# Substitutions in a minibinder directed at ErpA

The target was the iron-sulfur cluster insertion protein ErpA from Alphaproteobacteria: MTTQDGIIVTQDAAVRIGQIMAAEHGDPGAGRLRIVVTGGGCSGFQYHFKVDEGPEEGDIEIIVDGAKVVIDDISLQYLNGSTLRFIQNLEGSYFTLDNPNATSSCGCGTSFAV

The starting design was an 86-residue minibinder: PPLYSYVMYLVDEDGNLYRVEFYLKDDPDKPGVIERDILYFKNGEFIMEVRRFIPKKKLDKYIKVIEEYPGDLDKMLEKFREVALQ

Modelled complex:
Amino acid sequence: MTTQDGIIVTQDAAVRIGQIMAAEHGDPGAGRLRIVVTGGGCSGFQYHFKVDEGPEEGDIEIIVDGAKVVIDDISLQYLNGSTLRFIQNLEGSYFTLDNPNATSSCGCGTSFAV
Amino acid sequence: PPLYSYVMYLVDEDGNLYRVEFYLKDDPDKPGVIERDILYFKNGEFIMEVRRFIPKKKLDKYIKVIEEYPGDLDKMLEKFREVALQ
């Protein structure tokens, strides 16, 4: 499956989302990880991850292994086709997006240009 | 029951069989909103669901996309994105 309506959510990301929602809501399937694109950052755009209660009109919701990710339609224009990963190494643990639409990215991993 | 449904099959480069189910249905919690729901099965196993929440006034446009590009998932998804932004 090479073309997506939304983003690809890796298994590691889905597991971590479930852990977060279990901690926040007592149920690994109860909340959503929201991804938002804003202006700013070292490459002109920045994305943020936050816990959100549910989809609204204009959102896309992606469900993998019970984990739920929501993206508003404006943010999705920048993120469509991206891969959401969860990285865990000696330096830290964090979500990241591999965005095929980006022409550059900041070394911090949270900003990009198109 | 859904207002509209469509099922298609496709095979990727590695020979995996996908069943892709499309549903357009009323949102039980939001009057005037419909849910475009796509369920993906890989070799018989459910792998992913993608939902989009759209104004009911766009229902016919979404149906037309499906009817215009039967079996062409990439084109349907491209056109769904265009309709969502109109």

The site comprised a strand running from target G58 to V64, the preceding P55–E57 loop, the N-terminal residues M1–D5 and a helix bearing D73 and Q77. The binder's fourth strand paired with the target strand, while its second helix reached the N-terminal residues and the target helix.

All structures and binding effects described here were inferred by computation, not observed. Each candidate was built from the running best and compared with it.

## 1. V33Q/L77N

With V33Q/L77N, predicted binding was weaker. Binder V33, in the third strand, had rested against target E57, and binder L77, in the second helix, against target Q4 and D5. Both nonpolar side chains became amides, but the candidate could not be placed reliably, leaving its contacts unknown.

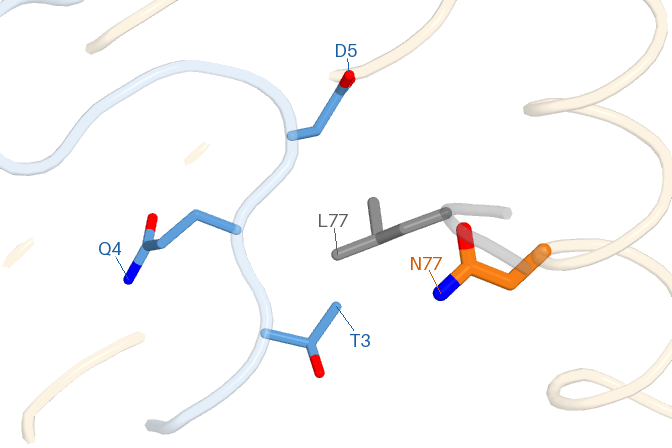
L77N laid onto the earlier design's pose near target T3, Q4 and D5, with the old side chain gray, the new one orange and target residues blue. Each close-up shows one of several predicted models, with close polar atoms joined by dashes; the text follows the consensus of the predictions, so the two can differ.

## 2. L77N

L77N alone made the design much less likely to bind, by the model. Again no dependable pose emerged. In the starting design, the leucine's contact with target Q4 and D5 may have helped hold the complex together.

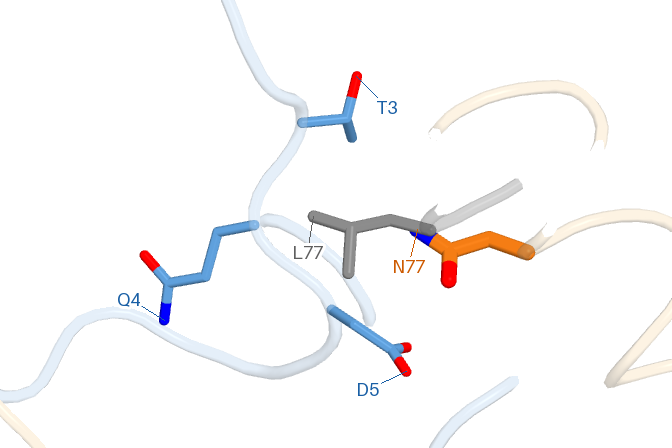
L77N with target T3, Q4 and D5.

## 3. L10W/V50H

The L10W/V50H candidate ranked far worse. Binder L10, in the first strand, had only grazed target M1, whereas V50, in the pairing strand, had lain against target I60 and I62. A polar imidazole plausibly suited those isoleucines poorly, although the pose was uncertain and the bulky tryptophan may also have contributed.

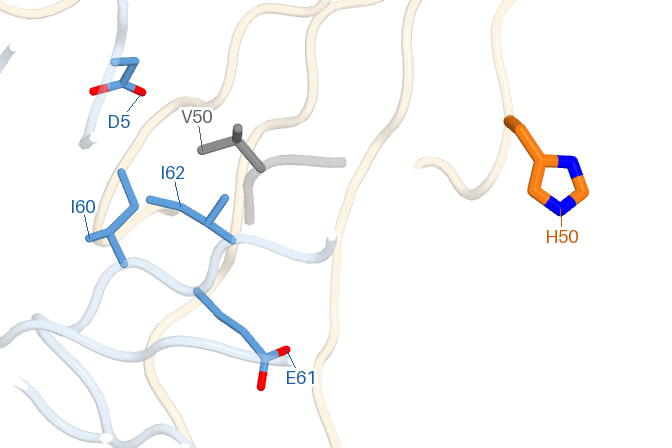
V50H laid onto the earlier pose beside target D5, I60, E61 and I62.

## 4. L10F/Y18F

Predicted affinity decreased with L10F/Y18F. Neither phenylalanine kept a lasting hold on target M1, which binder Y18 had contacted from the second strand. Binder M48 took up contact with M1, but binder L77 left target D5 and binder L85 left target Q77, suggesting a looser fit along the binder's helix.

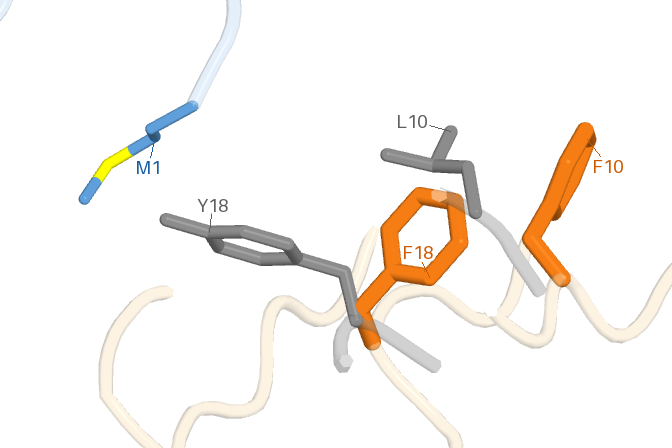
Y18F and L10F with target M1.

## 5. F53D

F53D was predicted to bind far worse. Binder F53 had laid its ring against target P55 while its backbone hydrogen-bonded to target G58 and D59. The new pose was unresolved, but aspartate removed the ring and put negative charge beside an acidic stretch, both likely penalties.

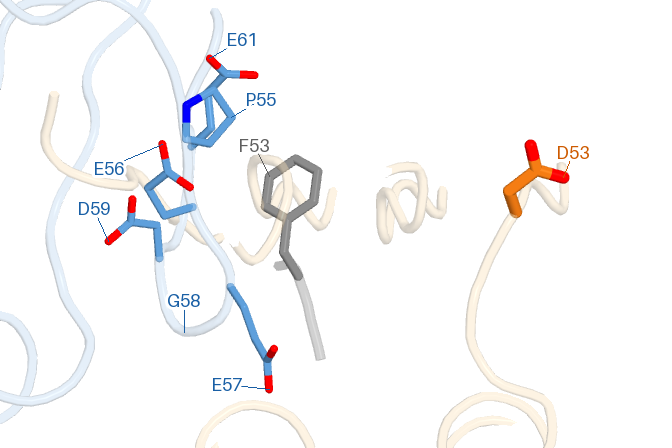
F53D laid onto the earlier pose beside target P55–D59 and E61.

## 6. L85Y

L85Y left predicted binding essentially unchanged. The tyrosine, near the binder's C-terminus, retained the leucine's contact with target Q77, reached target D73 and hydrogen-bonded to its backbone. These additions brought no evident benefit, and the starting design remained the running best.

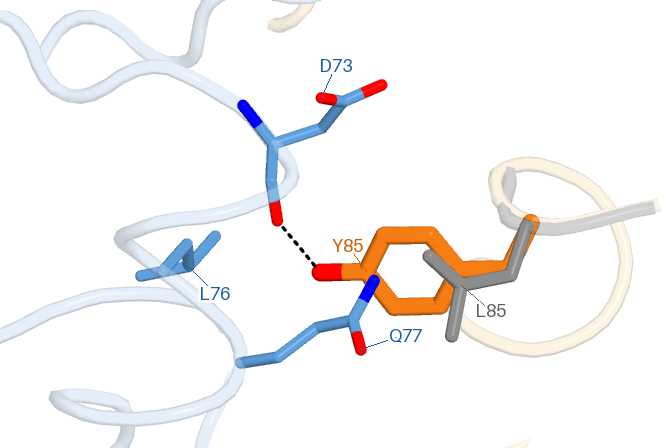
L85Y with target D73, L76 and Q77.

## 7. Y18W/M48A/R51K

Predicted binding was stronger with Y18W/M48A/R51K, which became the running best. Binder W18 preserved contact with target M1, while A48 largely gave up the methionine's contact with target I62 and V64. Binder K51 kept the backbone hydrogen bond to target E61 and leaned against I63, losing both the arginine's salt bridge to E61 and its proximity to target R32.

Relief of that like-charge repulsion may have helped, as may new contacts from binder K30 to target P55 and E56 and from binder Y40 to target Q4. No single substitution could be credited.

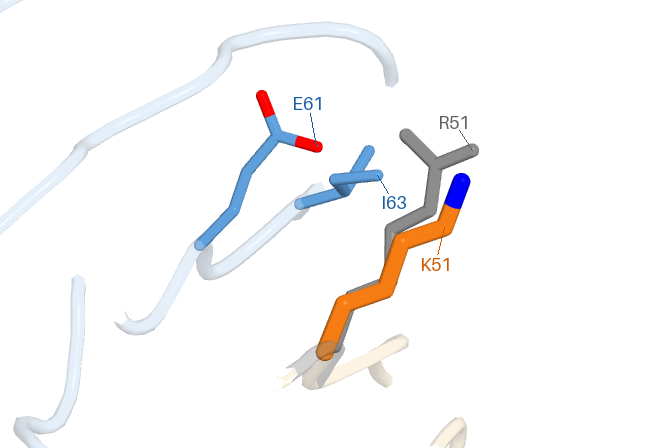
R51K with target E61 and I63.

## 8. F53Y/L77N

The F53Y/L77N candidate was predicted to bind better, and both substitutions were carried forward. Binder Y53 preserved the ring contact with target P55 and the backbone pairing, and added a hydrogen bond to target E61, a natural partner for a hydroxyl. Binder N77 traded the leaning contacts with target T3 and Q4 for a hydrogen bond to the T3 backbone, while staying against D5. Binder R81 also gained a hydrogen bond to target N80.

Since L77N alone had ranked far worse in the starting design, its effect may have depended on the surrounding sequence, or F53Y may have outweighed it.

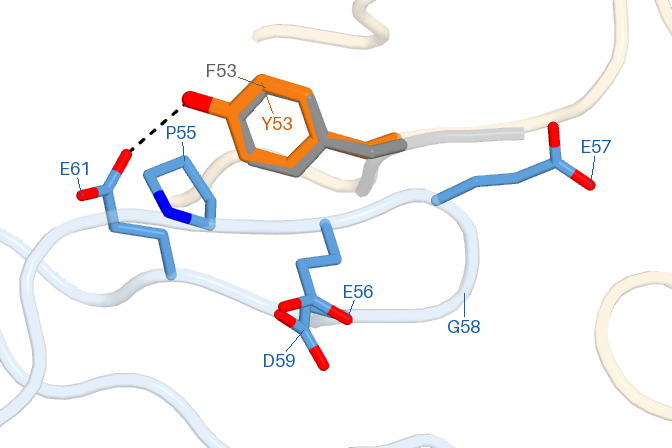
F53Y with target P55–D59 and E61.

## 9. Y6H

Y6H increased predicted affinity and joined the running best. Neither side chain at this position in the binder's first strand touched the target consistently, and a salt bridge from binder R81 to target D5 disappeared. The contacts did not explain the gain.

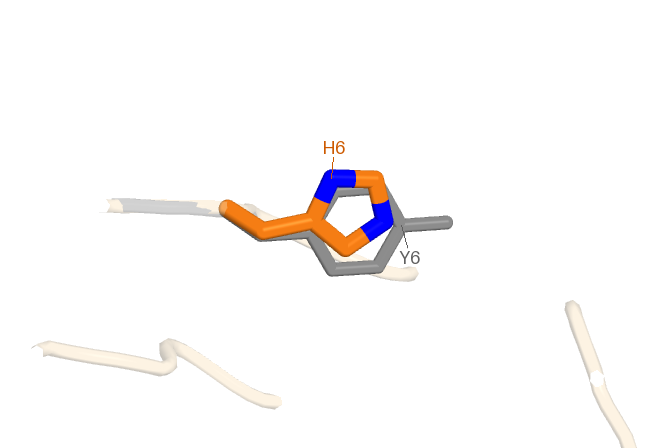
Y6H, with no target residue close enough to draw.

## 10. V33Q

V33Q on its own ranked worse. The glutamine only brushed target E57, and a new contact between binder R81 and target L76 did not compensate. Compact, β-branched valine probably suited this strand position better than a flexible amide.

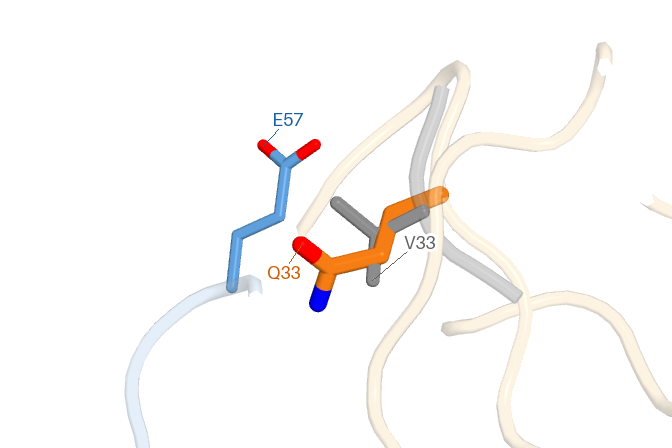
V33Q with target E57.

## 11. D27H/V33Q

Predicted binding was much weaker with D27H/V33Q. Binder loop position 27 stayed clear of the target before and after. Here Q33 both contacted and hydrogen-bonded to target E57, but the binder's Y53 ring lost its seat against target E61. An added hydrogen bond was therefore no guarantee of improvement.

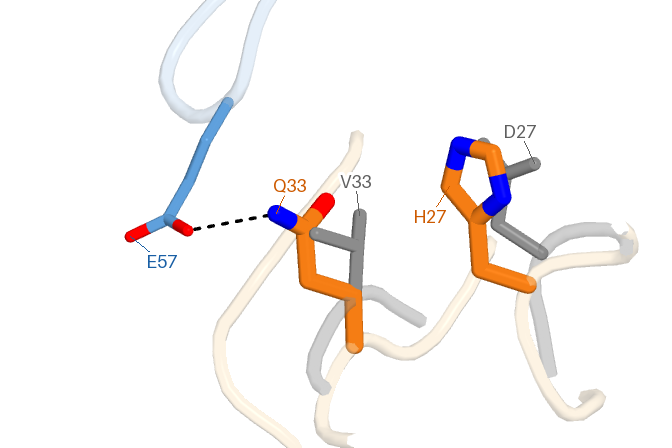
V33Q and D27H with target E57.

## 12. F80L

F80L sharply decreased predicted affinity. Binder F80, in the second helix, had scarcely reached target D5, yet with leucine distant contacts failed, including binder V33 against target E57 and the backbone bond from binder Y53 to target D59. The ring may have supported the binder's own fold.

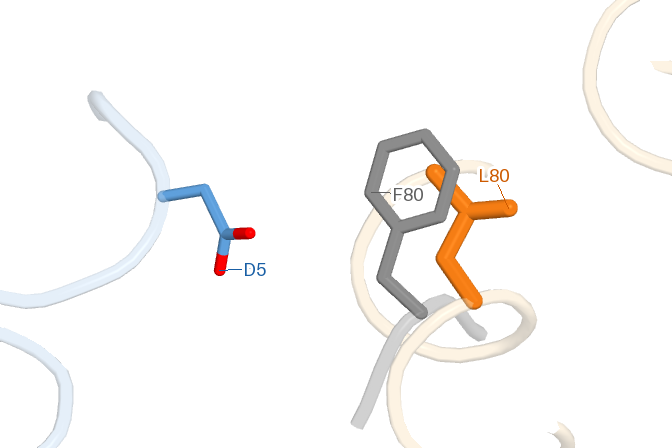
F80L with target D5.

## 13. I54Y

With I54Y, the design was far less likely to bind, by the model. The isoleucine, in the binder's fourth strand, had skimmed target E57; the tyrosine found no steady partner, and the pose shifted. Binder R36 and R52 lost their salt bridges to target D5, which paired with binder R19 instead. The larger ring perhaps disturbed the strand's seating.

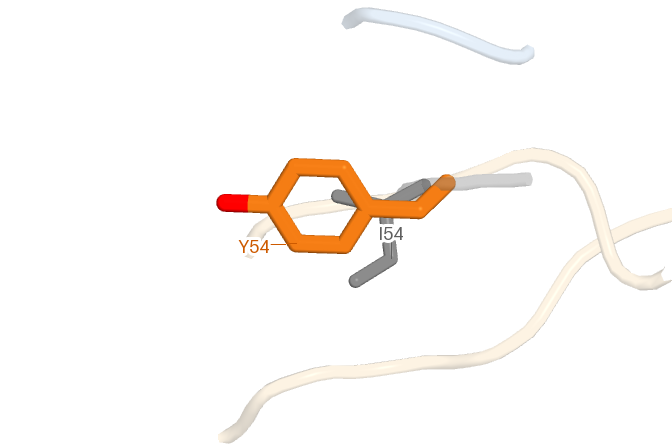
I54Y, with no target residue near enough to show.

## 14. W18Y/Y53W

The W18Y/Y53W candidate was predicted to bind much worse. The contact at binder position 18 moved from target T2 to T3. Binder W53 still covered target P55 and E61, but lacked the hydrogen bond to E61 and the backbone bond to target D59. The indole may have been too large for close pairing, although its effect was not isolated.

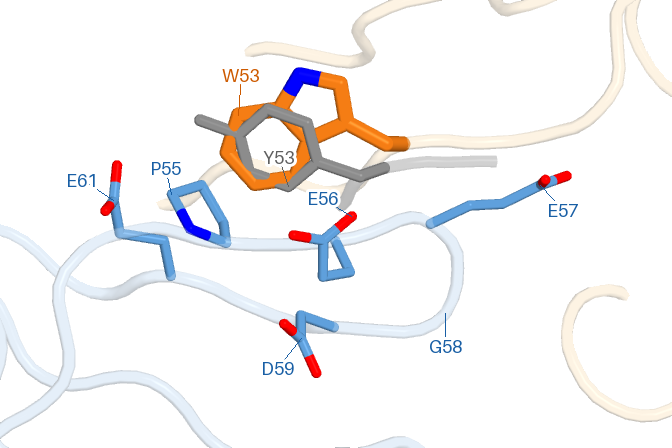
Y53W with target P55–D59 and E61.

## 15. E49D/R52Y/N77I

E49D/R52Y/N77I ranked far worse. Binder D49 paired with target I63 as the glutamate had. Y52 spread across target G58–I60 and hydrogen-bonded to target D73, but could not reproduce the arginine's salt bridges to target D5 and D73. Binder I77 touched target T3 without the asparagine's hydrogen bond, and binder L85 left the target helix. Lost charge pairing was one plausible cause.

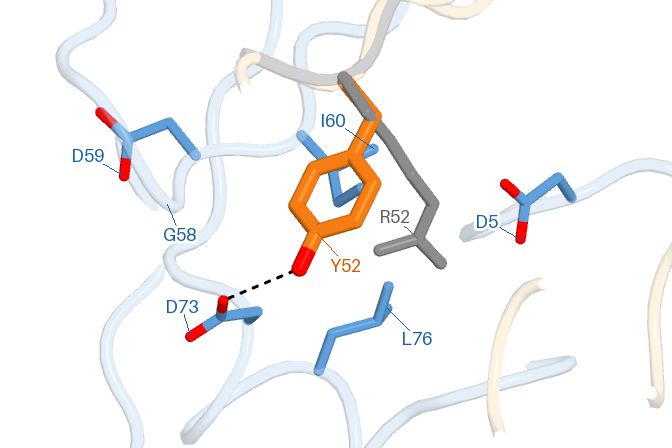
R52Y with target D5, G58–I60, D73 and L76.

## 16. V33Q/V83A

Predicted affinity fell steeply with V33Q/V83A. Binder Q33 made only marginal contact with target E57, and binder helix position 83 had no persistent target partner in either form. Binder R52 lost its salt bridge to target D5, and binder Y53 no longer lay against target E61. As the decline exceeded that for V33Q alone, alanine may have weakened the binder's internal packing.

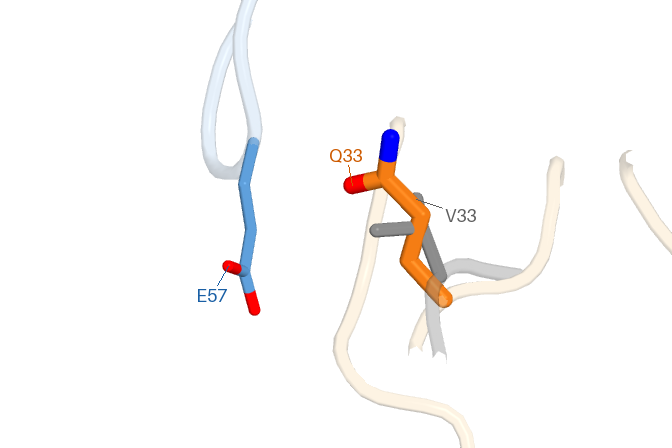
V33Q beside target E57.

## 17. K30R/K51L

K30R/K51L gave much weaker predicted binding. In the binder's loop, R30 replaced a glancing contact with a hydrogen bond to the backbone of target P55. Binder L51 kept the strand pairing and touched target E61 and I63, but removed a positive charge from this acidic edge. That may have mattered, as may the lost salt bridge between binder R52 and target D5.

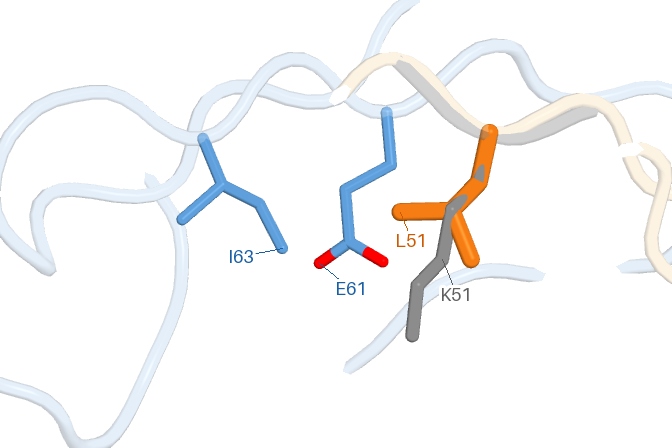
K51L with target E61 and I63.

## 18. R52N/L73Q

The R52N/L73Q candidate was predicted to bind far worse. Binder N52 stayed against target I60 and hydrogen-bonded to the D59 backbone, but surrendered the salt bridges to target D5 and D73. In the binder's helix, Q73 met target T3 where leucine had met T2. Binder R36 and V50 also parted from target D5. As with R52Y, the result was consistent with a need for positive charge at position 52.

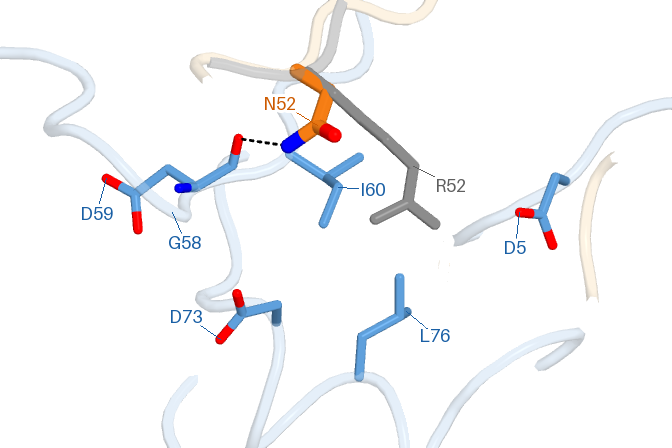
R52N with target D5, G58–I60, D73 and L76.

## 19. W18S/P55E/A84H

W18S/P55E/A84H made binding much less likely, by the model. Binder S18 lost the tryptophan's contact with target T2, and binder E55 lost the proline's contact with target E57, perhaps through charge repulsion. Binder H84 kept the alanine's contact with target D73 and added a hydrogen bond, but neighbouring L85 lost touch with that aspartate. The individual effects could not be separated.

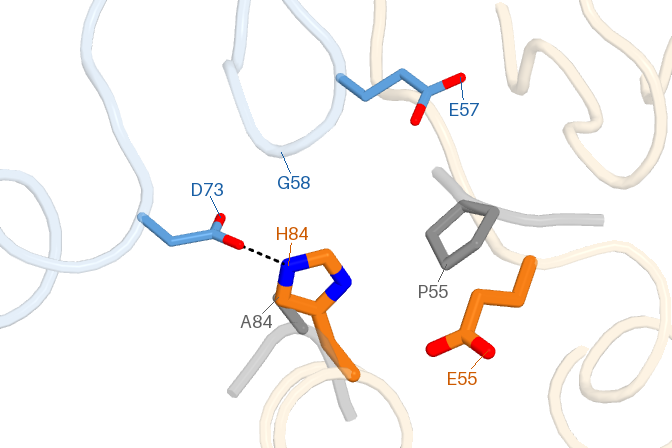
A84H and P55E with target E57, G58 and D73.

## The final design and the target's preferences

The best design was candidate 9, carrying Y6H/Y18W/M48A/R51K/F53Y/L77N. It ranked far better than the start, and its interface was predicted with confidence.

Its sequence was: PPLYSHVMYLVDEDGNLWRVEFYLKDDPDKPGVIERDILYFKNGEFIAEVKRYIPKKKLDKYIKVIEEYPGDLDKMNEKFREVALQ

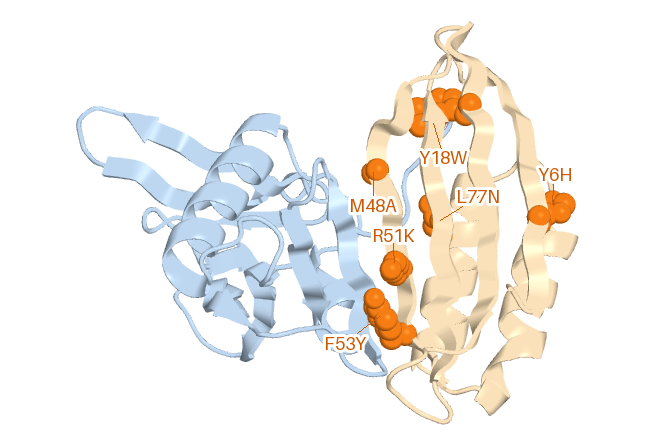
The final complex, with the target pale blue, the binder pale orange and side chains differing from the start as orange spheres.

The predictions favored an interface built on backbone pairing between binder positions 49, 51 and 53 and the target's G58–I63 strand. Along this edge, the preferred side chains were a small hydrophobic V50 against target I60 and I62, a positive K51, and Y53 covering target P55 while hydrogen-bonding to E61. Binder R36 and R52 supplied positive charge to target D5, with R52 also reaching target D73.

Around this core, binder L10, W18 and L73 offered nonpolar surface to target T2, and binder V33 and P55 did likewise for target E57. Binder N77 hydrogen-bonded to the target's T3 backbone, though it was favored only alongside other substitutions. Against the target helix, binder position 85 accepted leucine or tyrosine. Several of these preferences rested on combined substitutions and remained tentative.

The predictions argued against acidic side chains facing the target's acidic loop, glutamine at binder position 33, and trading the salt bridges of R52 for neutral hydrogen bonds. They also favored leaving binder I54 and F80 intact, despite how little either touched the target.